Fitting a minibinder to an ArnR1-like winged helix domain

A surface that mixes oily side chains with hydroxyls and positive charges poses a double problem: a binder must cover the nonpolar atoms while leaving polar groups with partners or access to water. The target here, an ArnR1-like winged helix-turn-helix domain-containing protein from Nitrosopumilus sp., offered such a surface.

Target sequence: MSGKKKIKRVDLDILERVVDTLYDLGSAKRTVISRNANMSYDKCIKYLDYLESSGFAKQEIDENGFTIFSLTSVGINMAKKKLMPKFEHNNSINEIVIGSVLA

Starting minibinder, 91 residues: SVLPDLRINFLKFQIAIDNGEKDKKKLERMGDKGEKYINELSKQRQSDEVKELKKEFKKLLKVVDEDDPDEDKVEKLIKKITKLLNKILKQ

In silico complex, binder last:
Amino acid sequence: MSGKKKIKRVDLDILERVVDTLYDLGSAKRTVISRNANMSYDKCIKYLDYLESSGFAKQEIDENGFTIFSLTSVGINMAKKKLMPKFEHNNSINEIVIGSVLA
Amino acid sequence: SVLPDLRINFLKFQIAIDNGEKDKKKLERMGDKGEKYINELSKQRQSDEVKELKKEFKKLLKVVDEDDPDEDKVEKLIKKITKLLNKILKQ
Repeated sequence: MSGKKKIKRVDLDILERVVDTLYDLGSAKRTVISRNANMSYDKCIKYLDYLESSGFAKQEIDENGFTIFSLTSVGINMAKKKLMPKFEHNNSINEIVIGSVLA
Repeated sequence: SVLPDLRINFLKFQIAIDNGEKDKKKLERMGDKGEKYINELSKQRQSDEVKELKKEFKKLLKVVDEDDPDEDKVEKLIKKITKLLNKILKQ
């Protein structure tokens, strides 16, 4: 939060992509999240920090000492509220679109 | 409960402010929507945190409406409101 890498301009599409990625993964290391979200590690960390400071994500240390992130209950609600139009955005009909994680 | 909708609406408002949204009417509409959610929350829950949230949100609206908003004051208000919302969400 204070003194950390600060996003100069928040891109809502990128923010939603990180939220959707966490929703799909449940919980994951930062490198796994950045890879699955198709973004650079540095950009991913900035958005994860933004989500955590806003109360949409949380971080923990796993049994191996690695930082993992997951959605809070509010973050899960955000992911669910956006799900209706996602398959249309990717022009995918076969329901393998990542954004269809309603459960 | 209006609490999840209020929190998401505030996130959108925060993003618009942080991005330097120049459309004053758009900011006003977003702020008014946030106030409507807070007023509805006040009907559902009578707590010191909700009373404080209402006060701090009104302060934020006033600062954002100024011709040249004080960025430090805006940042402090957003942080305080975020802490209040997170506390209320835990209850």

All structures were computer models, and every effect on binding was predicted from them rather than measured.

At the start, the binder's first helix made most of the contacts. Its Ile8 and Leu11 lay against target Phe56 and Met78, and its Ile15 against target Val10 and Tyr50. Binder Gln14 and Asp18 hydrogen-bonded to that tyrosine, and binder Asp5 formed a salt bridge with target Lys81. Each trial mutated the best binder so far, called the reference.

Trial 1 combined E66G and E75D, and predicted binding stayed about the same. Binder position 66, in a loop, had no lasting target contact in either form. On helix 4, Asp75 gained a salt bridge to target Lys6, but such pairs compete with water and may add little.

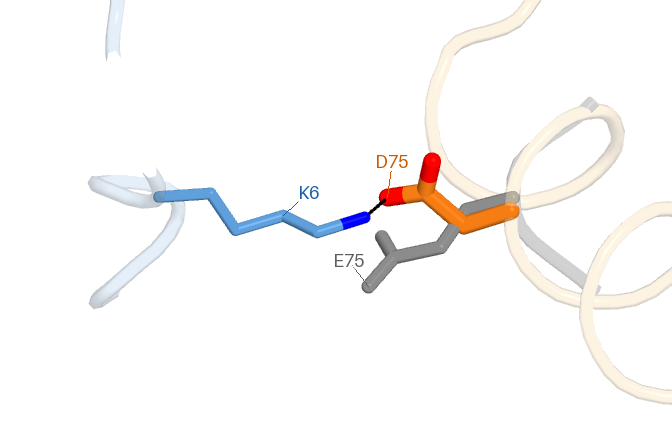
E75D near target Lys6, with the old binder laid onto the new pose, the old side chain gray, the new one orange and the target blue. In every panel, a dashed line is a polar contact in that particular model; a bond that most other predictions lack is treated as absent in the text.

Trial 2 reversed a charge on helix 2 with E40K, giving neither a stronger nor a weaker expected binder. Neither side chain engaged the target, and the starting design remained the reference.

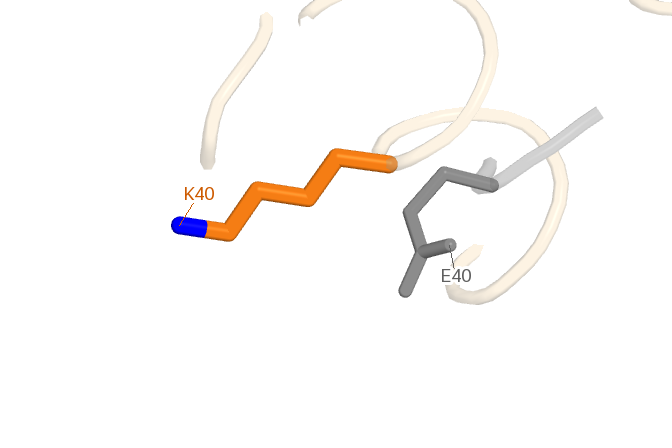
E40K, with no target residue close enough to draw.

Trial 3 paired K12L with D18I, and the variant was predicted to bind more tightly. Ile18 replaced the aspartate's hydrogen bond to target Tyr50 with nonpolar packing. Binder Leu12 grazed target Leu12 and Leu83, where the lysine had made no stable contact. Covering the tyrosine without stripping water from a charge may have helped, though neither mutation was tested alone. Both entered the reference.

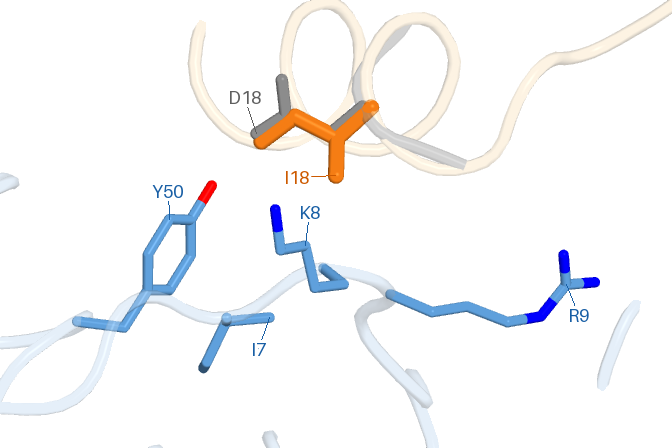
D18I beside target Ile7, Lys8, Arg9 and Tyr50, with the old binder laid onto the new pose.

Trial 4 introduced Q14Y and M30I, producing what was expected to be a far weaker binder. Gln14 had hydrogen-bonded to target Tyr50, whereas Met30 on helix 2 had no regular target partner. The variant could not be placed reliably, so the bulky ring at position 14 was only a suspect.

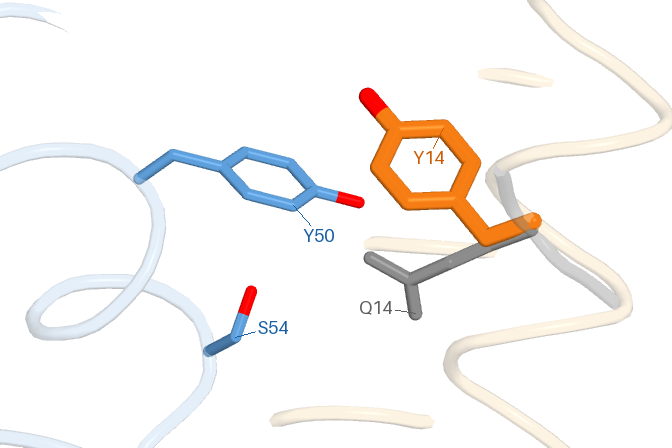
Q14Y near target Tyr50 and Ser54, with the variant laid onto the earlier pose.

In trial 5, E75K left predicted binding essentially unchanged. In the current reference, Glu75 formed a salt bridge with target Lys6, which the new lysine lost. As in trial 1, this ion pair appeared to matter little.

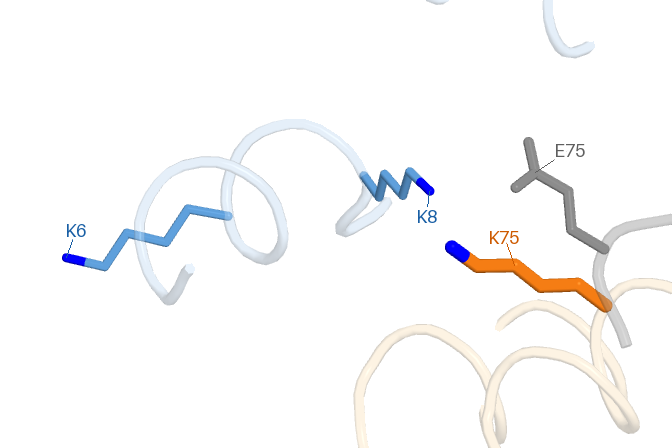
E75K near target Lys6 and Lys8.

Trial 6, with D5S and I18L, was predicted to bind about as tightly as the reference. Serine gave up the salt bridge to target Lys81, and position 18 moved from target Tyr50 to Lys8 as the pose shifted. Binder Arg7 gained packing against target Ser54, so gains and losses may have cancelled. Neither mutation was kept.

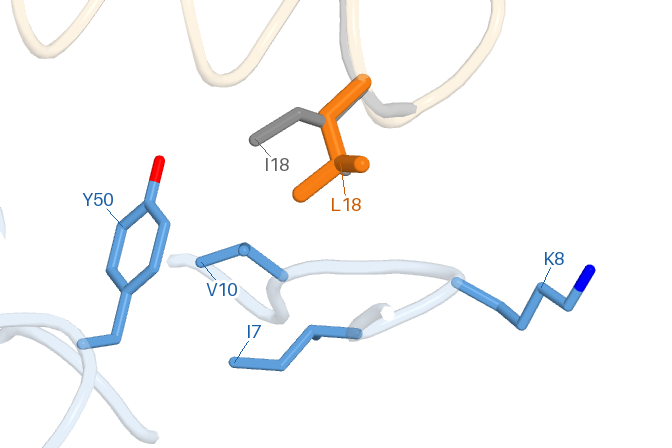
I18L among target Ile7, Lys8, Val10 and Tyr50, with the old binder laid onto the new pose.

With Q14M and E75T, the trial 7 variant was predicted to bind far more weakly. No dependable complex emerged. Losing the bridge from Glu75 to target Lys6 had already been tolerated, which pointed toward position 14, where methionine would be a poor substitute for glutamine in a hydrogen bond to target Tyr50.

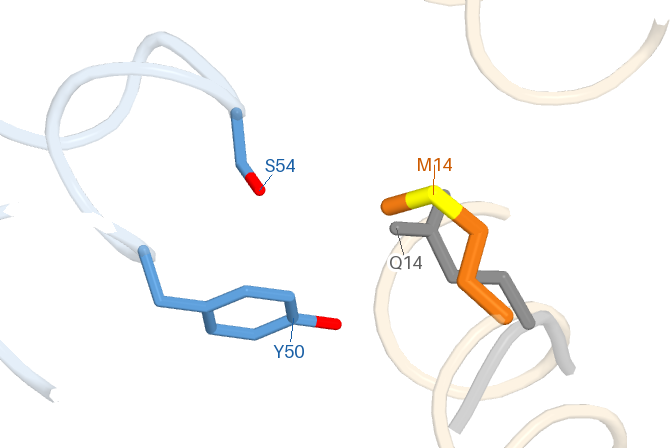
Q14M near target Tyr50 and Ser54.

Trial 8 tested I8V, which made little difference to expected binding. Valine, one carbon smaller, still rested against target Phe56 and Met78, although the pose moved and binder Ile18 lost its packing on target Tyr50. Either branched side chain seemed adequate, and the reference kept isoleucine.

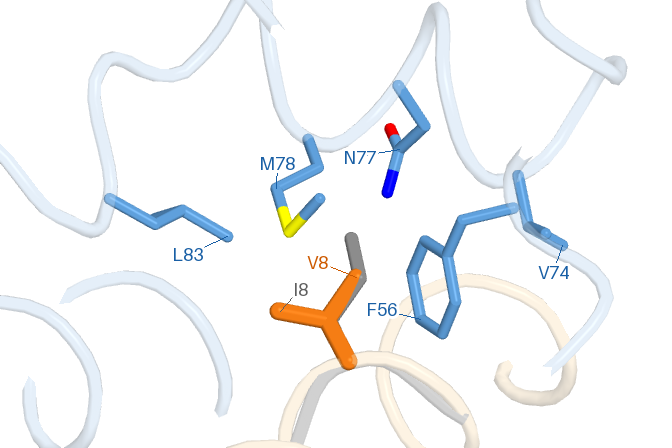
I8V near target Phe56, Val74, Asn77 and Met78, with the old binder laid onto the new pose.

Trial 9 joined L11N to E75H, and a much weaker binder was expected. Leu11 had nestled among target Tyr50, Phe56 and Met78, and the variant had no trustworthy pose. Since position 75 had accepted other changes, the likelier cause was a polar amide facing a largely oily patch, with few partners to replace its water.

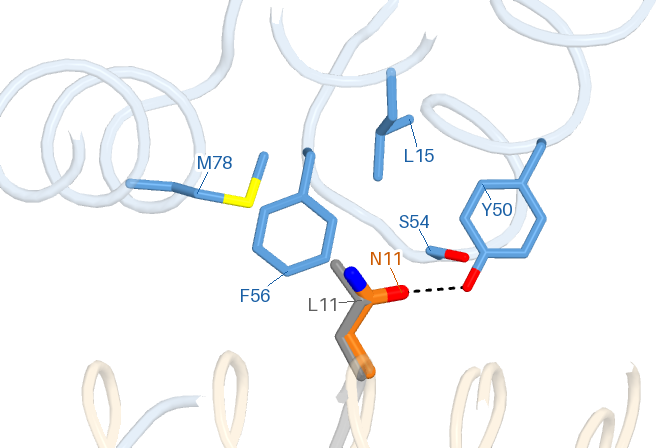
L11N among target Leu15, Tyr50, Phe56 and Met78.

Trial 10 made R7D and L11R, and this variant was predicted to bind much more weakly. Arg7 had hydrogen-bonded to the backbone of target Ser54 and leaned on target Phe56 and Val74. New contacts could not be assigned with confidence. Burying a charge in place of Leu11 would plausibly be costly, but the aspartate could also have contributed.

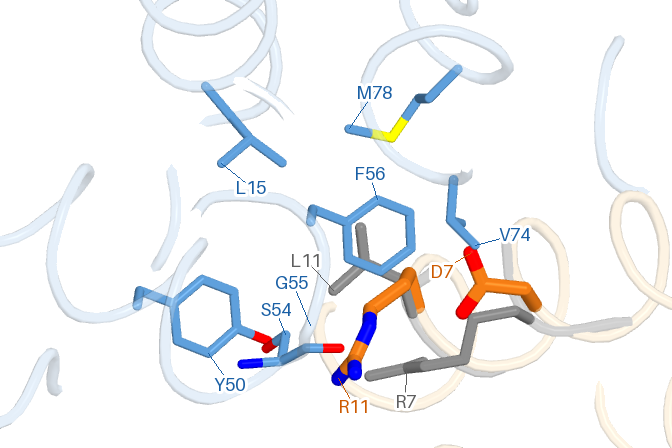
L11R and R7D near target Tyr50, Ser54, Phe56, Val74 and Met78, with the variant laid onto the earlier pose.

Trial 11 brought in Q14F and I18Y, and predicted binding fell sharply. Both original side chains had met target Tyr50, one by a hydrogen bond and one by packing. Two added rings may have crowded it, and phenylalanine could not keep the bond, but the modelled arrangement was too uncertain to confirm this.

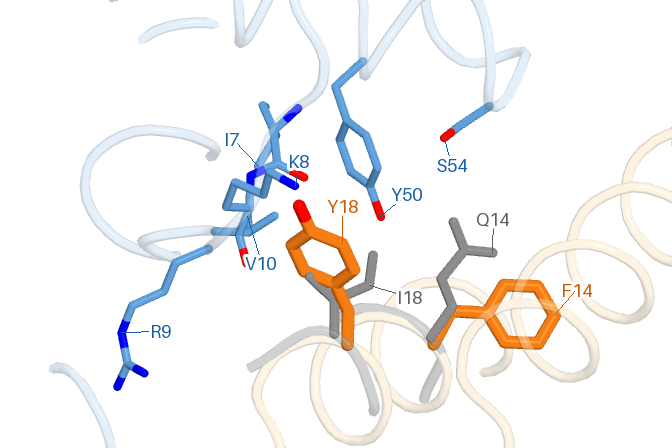
I18Y and Q14F near target Val10, Tyr50 and Ser54, with the variant laid onto the earlier pose.

P4D and N19L, in trial 12, were expected to make a far weaker binder. Pro4 had only brushed target Asn77, while Asn19 had packed against target Arg9 and Val10 and made backbone hydrogen bonds with that loop. Leucine's side chain cannot hydrogen-bond, so it may have released this end of the helix. No reliable pose was available to check.

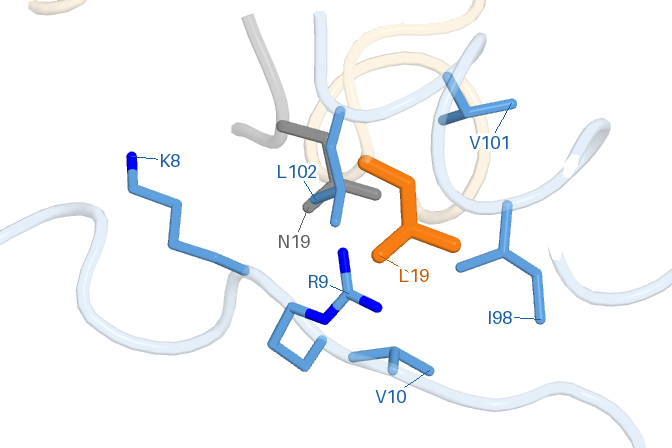
N19L near target Lys8, Arg9, Val10 and Ile98.

Trial 13 tried I18M, with no appreciable change in predicted binding. Methionine exchanged packing on target Tyr50 for glancing contacts with target Ile7, Lys8, Val10 and Tyr50, and binder Thr82 lost contact with target Ser54. Position 18 seemed to accept several aliphatic shapes, and isoleucine stayed.

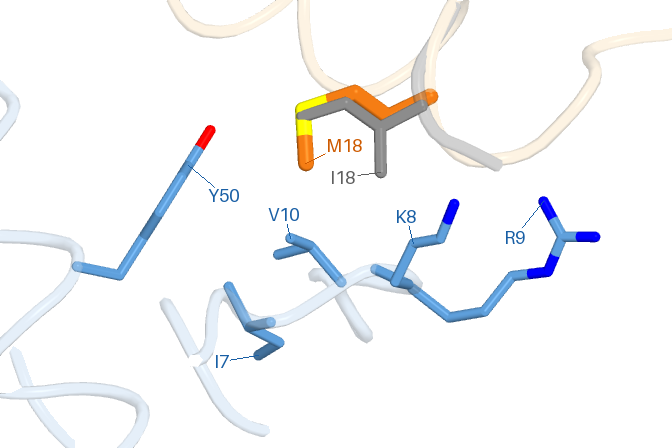
I18M among target Ile7, Lys8, Arg9, Val10 and Tyr50.

Trial 14 tested Q14Y alone, and the variant was predicted to bind far more weakly. Tyr14 packed against target Tyr50 instead of hydrogen-bonding to it. Binder Ile15 and Ile18 both lost their hold on that ring, and binder Arg7 came off target Phe56. One new contact had apparently displaced several others, so this mutation could have sufficed to explain trial 4.

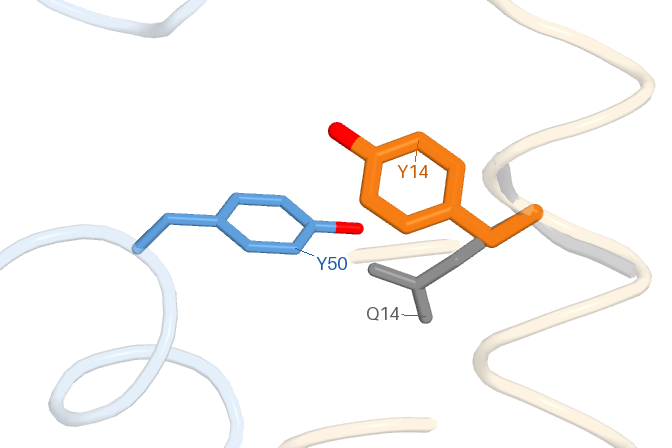
Q14Y beside target Tyr50, with the old binder laid onto the new pose.

Trial 15 made R7A, which was expected to give a much stronger binder. Alanine surrendered the hydrogen bond to the backbone of target Ser54 and only skimmed target Phe56 and Val74. The contacts did not explain the gain, though confining a long, charged side chain against nonpolar surface may have cost more than it returned. R7A joined the reference.

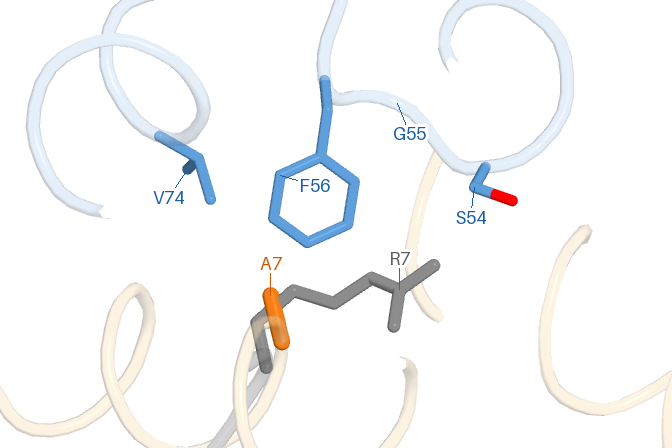
R7A near target Ser54, Gly55, Phe56 and Val74.

In trial 16, A7V with L12V was predicted to bind much more weakly. Val7 pressed against target Val74 and Asn77, and binder position 12 left its light contact with target Leu12 for target Ile96 and Ile98. The pose shifted, and binder Pro4 lost target Asn77. Valine's branching may have disturbed the fit or the helix itself, but the two effects were not separated.

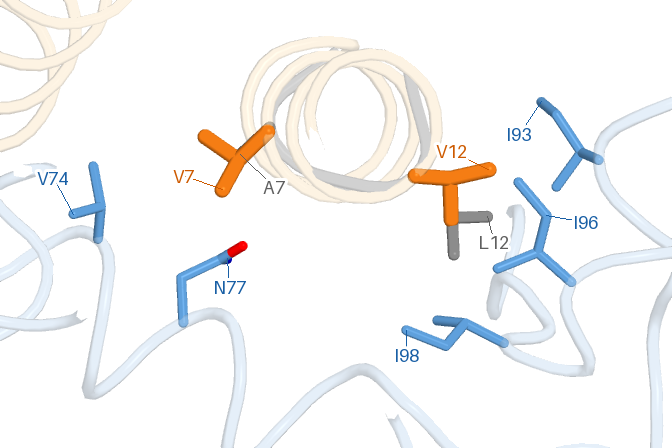
L12V and A7V near target Val74, Asn77, Ile96 and Ile98, with the old binder laid onto the new pose.

Trial 17 combined D5L and L11E, and the expected result was a far weaker binder. The variant found no convincing placement. Loss of the bridge from Asp5 to target Lys81 had been tolerated in trial 6, so suspicion fell on the carboxylate replacing Leu11 against target Tyr50, Phe56 and Met78.

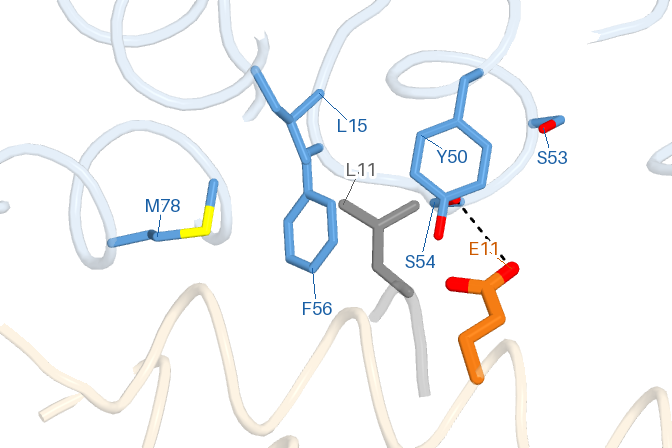
L11E among target Leu15, Tyr50, Phe56 and Met78.

Trial 18 paired P4D with Q14D, and the variant was predicted to bind more tightly. Where proline had rested on target Asn77, Asp4 hydrogen-bonded to it and packed against target Val74. Asp14 kept the hydrogen bond to target Tyr50 with a shorter side chain. The pose shifted, and binder Asn19 lost its packing on target Val10. Either mutation could have supplied the gain, and both were kept. That P4D was accommodated here also made N19L the likelier problem in trial 12.

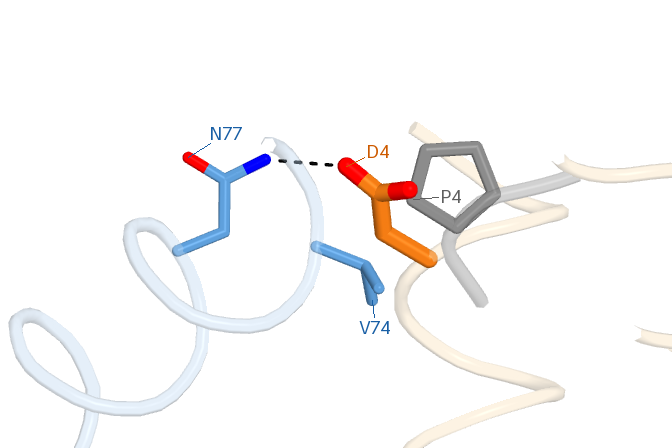
P4D beside target Val74 and Asn77.

This was the best design overall. It carried P4D, R7A, K12L, Q14D and D18I, had a confidently modelled interface, and was predicted to bind far more tightly than the start.

Final sequence: SVLDDLAINFLLFDIAIINGEKDKKKLERMGDKGEKYINELSKQRQSDEVKELKKEFKKLLKVVDEDDPDEDKVEKLIKKITKLLNKILKQ

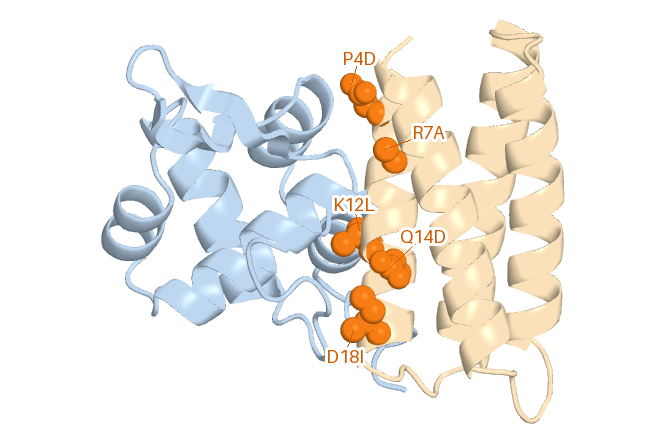
The whole final complex, with the target pale blue, the binder pale orange and side chains that differ from the start as orange spheres.

For this target, the predictions favored a helix with a nonpolar center and polar contacts around it. Binder Ile8 and Leu11 covered target Phe56 and Met78, while binder Ile15 and Ile18 covered target Val10 and Tyr50. Positions 8 and 18 tolerated similar nonpolar residues, but every variant with a polar or charged residue at 11 fared much worse, always alongside a second mutation. At position 7, alanine was strongly preferred to arginine.

Among polar contacts, the predictions favored aspartate or glutamine at binder position 14 to hydrogen-bond with target Tyr50, binder Asn19 against the target's Arg9 and Val10 loop, and binder Asp4 beside target Asn77. Helix 4 added Asn86 at the backbone of target Ser53 and Leu89 on target Val74, while salt bridges to target Lys6 and Lys81 seemed dispensable. The changes to avoid were bulky aromatic or nonpolar residues at 14, polar ones at 11 and, less certainly, leucine at 19 or valines at 7 and 12 together.